# Side-chain changes in a minibinder against PTS sugar transporter subunit IIB

The site on bacterial PTS sugar transporter subunit IIB poses a problem of mixed chemistry. Exposed backbone groups and threonine hydroxyls lie among aliphatic side chains and a few charges, so a binder must cover nonpolar surface without stranding polar groups. The binder here is a three-helix protein of 92 residues.

Target sequence: MRKYKIIVACGTAIATSTHVALKVEELLQKRGKEVNIVQCRVQEIPSFLDGASVVISTTIVPFDLDIPVIDGIPFLTGVGIKEVINKIDDVLEKEADNSQKQ

Starting binder sequence: SNELKREIRSAIYEFYGKDDIARSAAEELLTLLRIVEAMEKYGIKSKEVIELYRSIERAVKKLLKKLSEKIRRRLERLLNRIRRRFEKIINN

The predicted pose of the binder on its target:
């Protein structure tokens, strides 16, 4: 079973990134996906990009990335969680499909 | 209604690469505003959301204490505008 690397980027309030990370891990595991969460600040994202499938950020990422950036605010508010987790899941499934075609 | 959000976004870009403390505070202000907007739109008053708001607000206040007076006053005014909206929600 593939283990996906996901970056969770928030501001300096560590409780925020930990809250998002725990929720993402829980909900993706319920969908049969094992994940490795790397928590960092936005400016640190480039240092962790190697092997990462998606970035989840609660704030602006002011530079371009080669992988999708998905809004993490729904995990804080409790609104739209299903929609955002579906989007994350779809990104991971598309990446797995492309890897199999190599 | 979107003016506050634009001011905060502008602060994030202004301070990026120039003042990490100010940028971090502005990033947290944006998070607070987006939480408040969701609380207003969907009628959210859960203990979990309130505690997240207060945790982030504390982090902002700590960052503000480290800033020059001019930048601190600017960002404090933005925080106060967010706090007024938050308090309106939790008091009714």
């Amino acid at each position: 079973m593939r283990k996906y690397k996901i970056i969770v980027a928030c501001g300096t309030a560590i409780a925020t990134s930990t809250h998002v990370a725990l929720k993402v891990e829980e909900l993706l595991q319920k969908r049969g996906k094992e994940v490795n969460i790397v928590q960092c600040r936005v400016q640190e994202i480039p240092s962790f990009l190697d092997g990462a499938s998606v970035v989840i950020s609660t704030t602006i990422v002011p530079f371009d990335l080669d992988i999708p950036v998905i809004d993490g605010i729904p995990f804080l508010t409790g609104v739209g969680i299903k929609e955002v987790i579906n989007k994350i899941d779809d990104v991971l499934e598309k990446e797995a499909d492309n890897s199999q075609k190599q | 209604s979107n003016e506050l959000k634009r001011e905060i976004r502008s602060a994030i870009y202004e301070f990026y690469g120039k003042d990490d403390i100010a940028r971090s505070a502005a990033e947290e202000l944006l998070t607070l505003l987006r939480i408040v907007e969701a609380m207003e739109k969907y009628g959210i008053k859960s203990k979990e959301v309130i505690e997240l708001y207060r945790s982030i607000e504390r982090a902002v206040k700590k960052l503000l204490k480290k800033l020059s007076e001019k930048i601190r006053r600017r960002l404090e005014r933005l925080l106060n505008r967010i706090r007024r909206r938050f308090e309106k929600i939790i008091n009714n």

All structures and outcomes below are computed rather than measured, and real binding may differ. Each design is compared with the parent, the best design up to that point. Changes always refer to binder residues.

## Design 1: E28N

E28N, in helix 2, is predicted to be severely damaging. In the parent, E28 rests against target G11 and hydrogen bonds to the backbone of target T12 and A13. Asparagine is shorter and uncharged, and may hold this backbone less well, but the resulting complex is too uncertain for its contacts to be read.

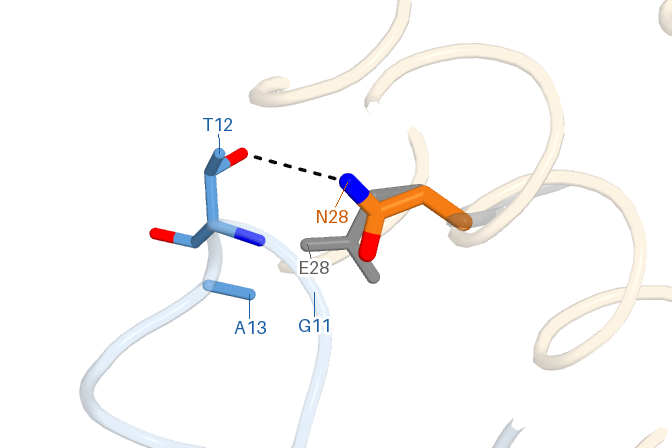
E28N beside target G11, T12 and A13, with the old side chain gray, the new one orange and target residues blue. In every panel, a dashed line is a polar contact in that particular model; the description keeps to bonds found in a majority of the models.

## Design 2: L52K

The helix 3 change L52K is predicted to be advantageous. Lysine keeps leucine's contacts with target H19 and L76 and adds a hydrogen bond to the backbone of target F75. Its methylene chain probably stands in for leucine while its amine reaches a polar partner. Binder S24 and E28 also gain bonds to the target G11 backbone, although contacts with target A13 are lost. This design becomes the parent.

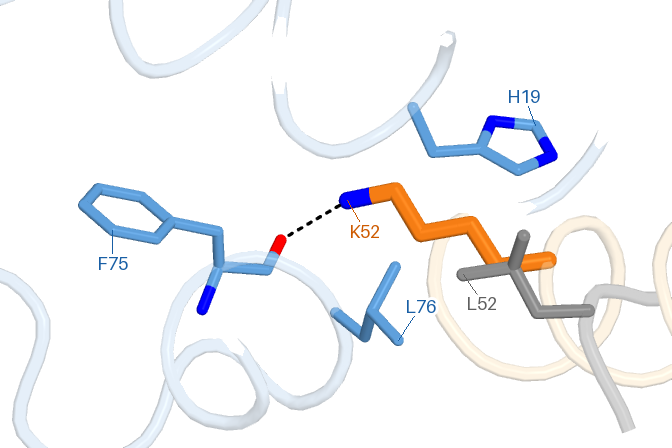
L52K with target H19, F75 and L76.

## Design 3: R23H, E28N and K52I

Together, R23H, E28N and K52I are predicted to be damaging. In helix 2, H23 loses arginine's hydrogen bond to target Q43, and N28 only grazes target G11, T12 and A13. I52 still meets target H19 and L76 but cannot bond to the F75 backbone. Each position gives up polar contact, so no single change can be blamed.

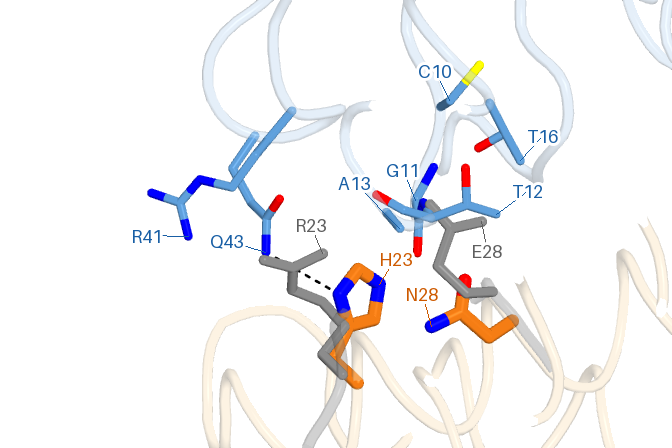
E28N and R23H with target G11, T12, R41 and Q43.

## Design 4: E28N

Made alone on the K52 parent, E28N is again predicted to be severely damaging. Glutamate bonds to the backbone of target G11 and T12 and to the T12 and T16 side chains. Of these bonds, asparagine retains only that to the T12 backbone, suggesting that this parent depends on the reach or charge of glutamate.

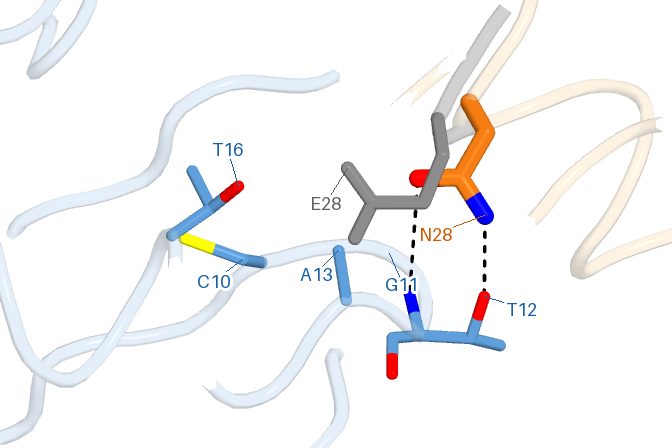
E28N with target G11, T12, A13 and T16.

## Design 5: A38D

A damaging effect is predicted for A38D, in helix 2. Alanine sits against target T77, and aspartate keeps that contact while adding a hydrogen bond to it. The bond may not repay the cost of stripping water from a carboxylate. Elsewhere, binder S24 and E28 lose their bonds to target G11 and T16, respectively.

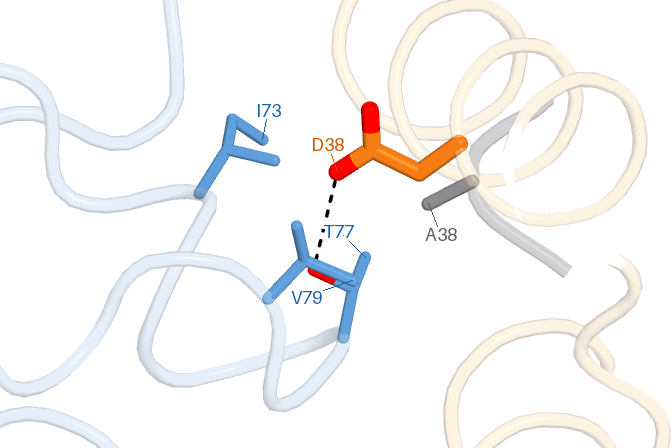
A38D with target I73, T77 and V79.

## Design 6: R34K, K52F and I56L

The combination of R34K, K52F and I56L is predicted to be severely damaging. In helix 2, K34 stays against target I73 but lacks arginine's salt bridge to target D71. In helix 3, F52 contacts target T16 and L76, giving up H19 and the F75 backbone bond, while L56 largely loses isoleucine's contact with target T16. Any of these losses could contribute.

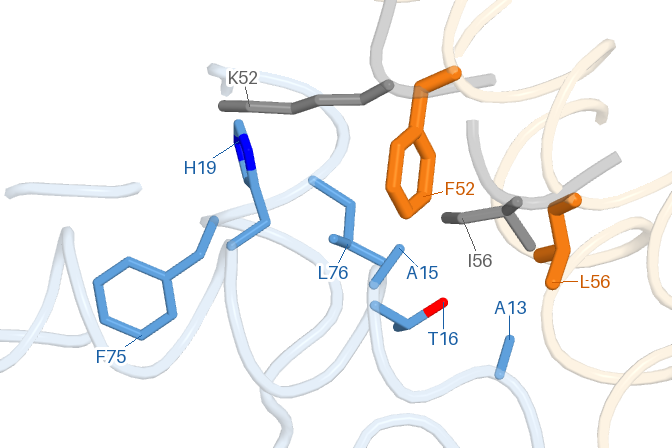
K52F and I56L with target T16, H19, F75 and L76.

## Design 7: E27L

E27L, in helix 2, is predicted to be tolerated, with no net gain. Leucine retains glutamate's contacts with target G11 and T59, reaches target V42, and bonds to T59 through its own backbone. The added packing may be offset by shifts nearby, including loss of the bond from binder R23 to target Q43. The parent is unchanged.

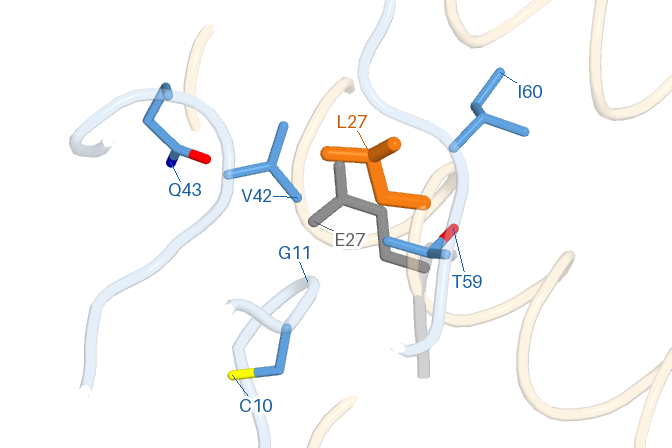
E27L with target G11, V42, Q43 and T59.

## Design 8: S55L

In helix 3, S55L is predicted to be damaging. Serine's hydrogen bond to target H19 gives way to a nonpolar contact with target A15, and binder K52 loses its bond to the target F75 backbone. A small polar side chain appears to suit this spot better than a bulky aliphatic one.

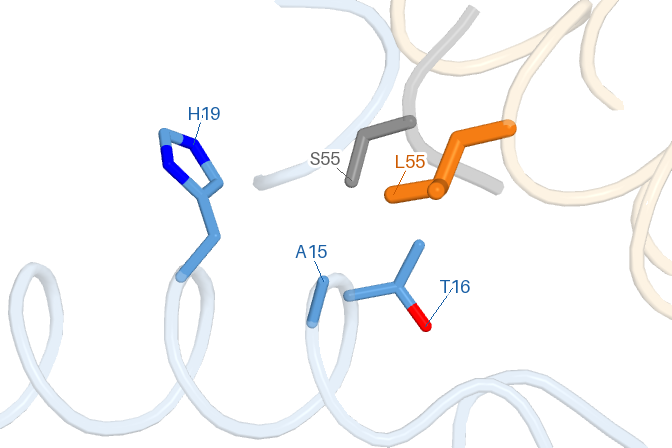
S55L with target A15, T16 and H19.

## Design 9: E27L, L30W and K52I

Combining E27L, L30W and K52I is predicted to be advantageous. L27 adds target V42 and I60 to the G11 and T59 contacts of glutamate. One turn along helix 2, W30 covers target T59 and I60, where leucine meets only I60. I52 keeps target L76 but gives up H19 and the F75 bond. Broader packing over the target's T59 and I60 loop is a plausible cause, although the contributions cannot be separated. All three changes enter the new parent.

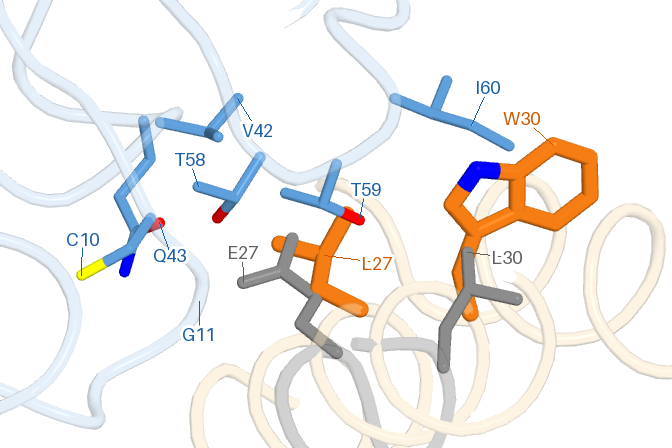
E27L and L30W with target G11, V42, T59 and I60.

## Design 10: Y16A

Y16A, in the loop after helix 1, is predicted to be tolerated. Tyrosine lies against target P62 and F63, whereas alanine makes no persistent contact. The ring therefore seems to add little in this parent, which is retained.

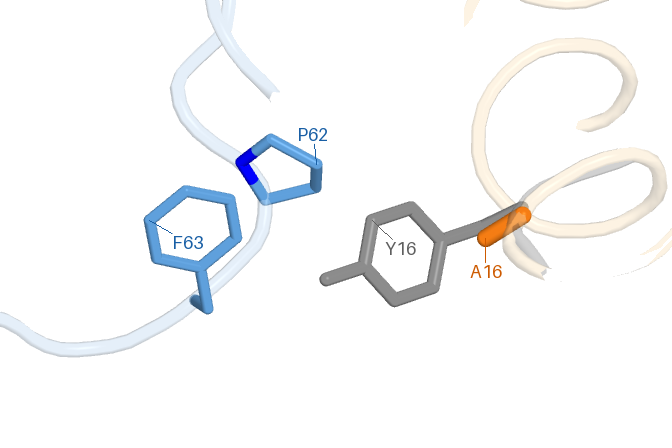
Y16A with target P62 and F63.

## Design 11: W30M

The prediction for W30M is that it is damaging. Methionine keeps tryptophan's contact with target I60 but not with T59, and binder R9 and L27 both lose contact with I60. The indole may help to seat its neighbors on this target loop.

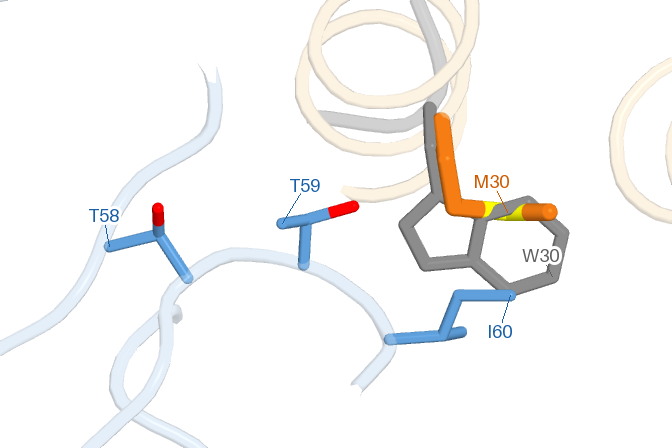
W30M with target T58, T59 and I60.

## Design 12: E28N

On the parent carrying L27, W30 and I52, E28N is predicted to be tolerated. Glutamate bonds to the backbone of target G11, T12 and A13, while asparagine bonds only to T12, through both its backbone and its hydroxyl. The contrast with designs 1 and 4 suggests that broader packing nearby lessens the reliance on glutamate. The parent keeps E28.

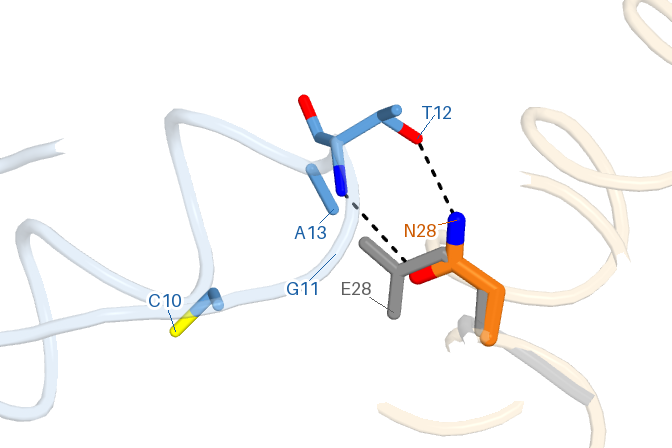
E28N with target C10, G11, T12 and A13.

## Design 13: I52F

I52F is predicted to be neutral. Phenylalanine keeps isoleucine's contact with target L76 and extends to T16 and H19, while binder L27 loses target I60. The site appears to have room for a ring without rewarding it, and I52 stays.

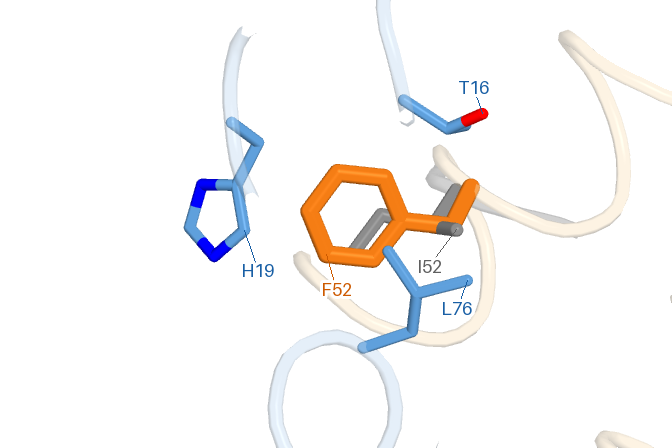
I52F with target T16, H19 and L76.

## Design 14: E28D

E28D is predicted to be tolerated, and is not carried forward. Like asparagine in design 12, aspartate touches target G11 and bonds to T12, without glutamate's bonds to the G11 and A13 backbone. In this parent, a short hydrogen bonding side chain seems sufficient, charged or not.

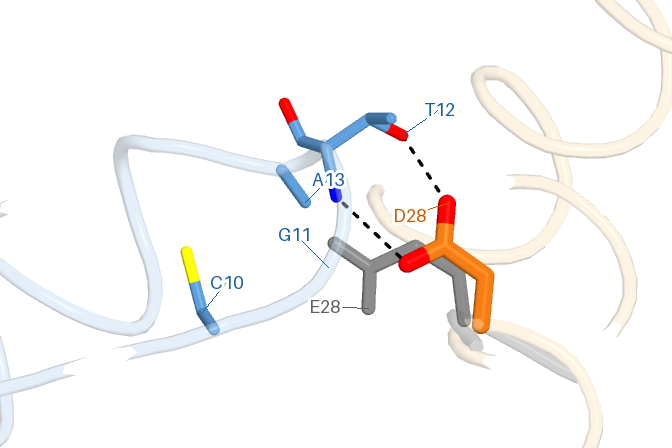
E28D with target C10, G11, T12 and A13.

## Design 15: W30N

Little effect is predicted for W30N, and the parent stands. Asparagine still contacts target I60 and replaces tryptophan's packing against target T59 with a hydrogen bond. Since methionine loses T59 and fares worse, engaging both target residues may matter more than size.

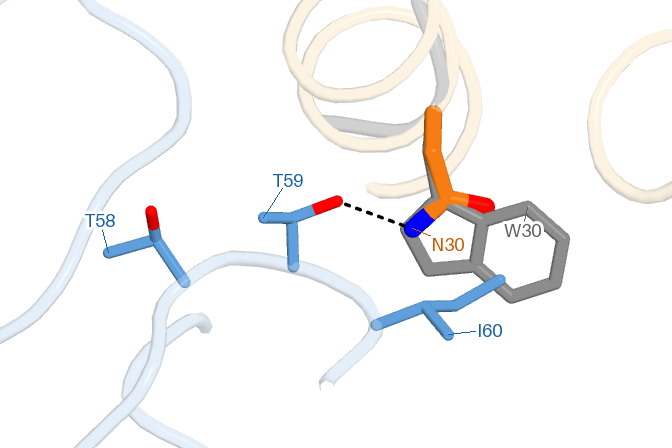
W30N with target T58, T59 and I60.

## Design 16: L27M

The change L27M is predicted to be tolerated. Methionine preserves the contacts with target G11, V42 and T59, and trades target I60 for P62. Either nonpolar side chain appears to fill this space adequately, and L27 remains.

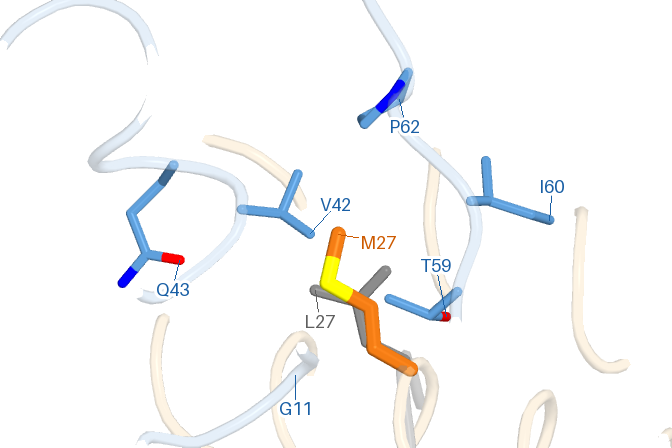
L27M with target G11, V42, T59, I60 and P62.

## Design 17: R23L

R23L is predicted to be advantageous. Leucine lies against target Q43 just as arginine does, so its own contacts do not explain the gain. Nearby, binder S24 gains hydrogen bonds to target Q43 and the G11 backbone, and binder Y13 regains target I60. Removing a long cationic side chain from the vicinity of target R41 may let helix 2 settle more closely. L23 joins the parent.

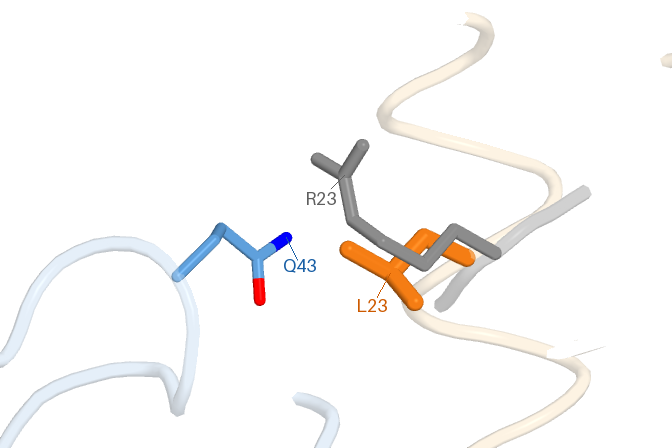
R23L with target Q43.

## Design 18: Y16F

Y16F is predicted to be tolerated, without improving on the parent. Both rings lie against target P62 and F63, so the hydroxyl appears dispensable, in keeping with the tolerance of alanine here.

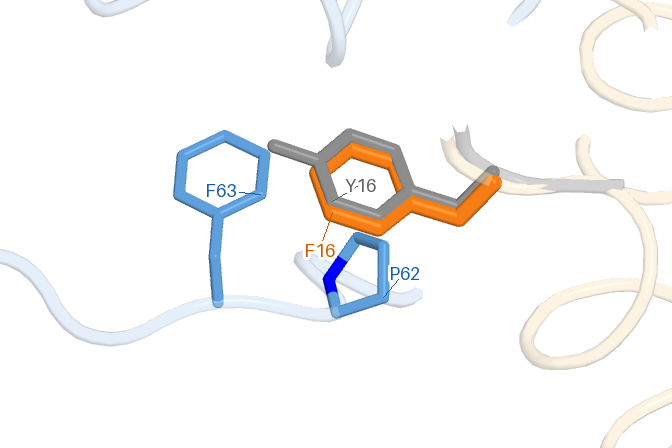
Y16F with target P62 and F63.

## Design 19: E48M

A neutral outcome is predicted for E48M, in helix 3. Glutamate only brushes target H19, and methionine makes similarly glancing contact with target H19, L76, T77 and G78, while binder I52 loses contact with H19. The position is probably too peripheral to matter much, and E48 is retained.

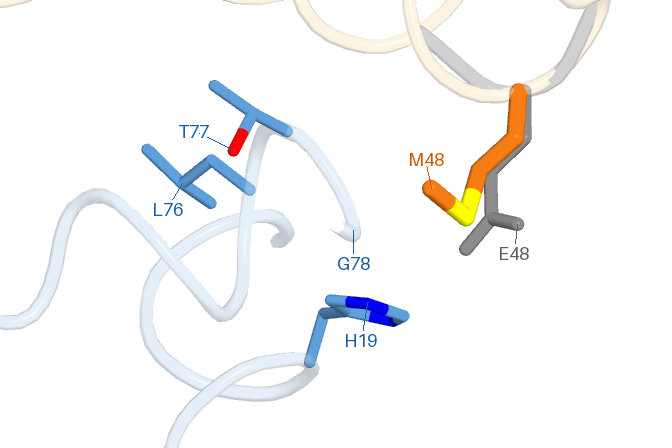
E48M with target H19, L76, T77 and G78.

## The binder with R23L, E27L, L30W and L52I

Design 17 is the best of the series. It is predicted to be far better than the starting binder, and its interface is modelled with confidence.

Final binder sequence: SNELKREIRSAIYEFYGKDDIALSAALELWTLLRIVEAMEKYGIKSKEVIEIYRSIERAVKKLLKKLSEKIRRRLERLLNRIRRRFEKIINN

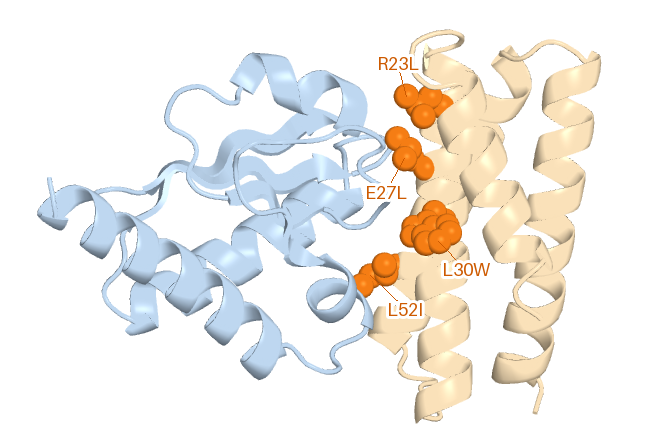
The whole final complex, with the target pale blue, the binder pale orange and side chains that differ from the start as orange spheres.

## What the target wants from a binder

The predictions favor an interface centered on helix 2, with nonpolar packing beside backbone hydrogen bonds. They prefer leucine to arginine at binder position 23, next to target Q43, and accept leucine or methionine at 27, against target V42 and T59. Position 30 does best when it engages both target T59 and I60, as tryptophan and asparagine do. Glutamate is the safest choice at 28, facing target G11 and T12, with shorter polar residues tolerated in the design carrying L27, W30 and I52.

Around this core, binder D20 and R34 form modelled salt bridges with target R41 and D71, although neither is tested alone. Position 52 suits a side chain with enough hydrocarbon to cover target L76: lysine improves on leucine in the starting binder, and isoleucine and phenylalanine are equivalent later. Positions 16 and 48 are indifferent to the changes tried. The predictions argue against methionine at 30, aspartate for the small A38, leucine for the polar S55, and asparagine at 28 where the surrounding packing is sparse.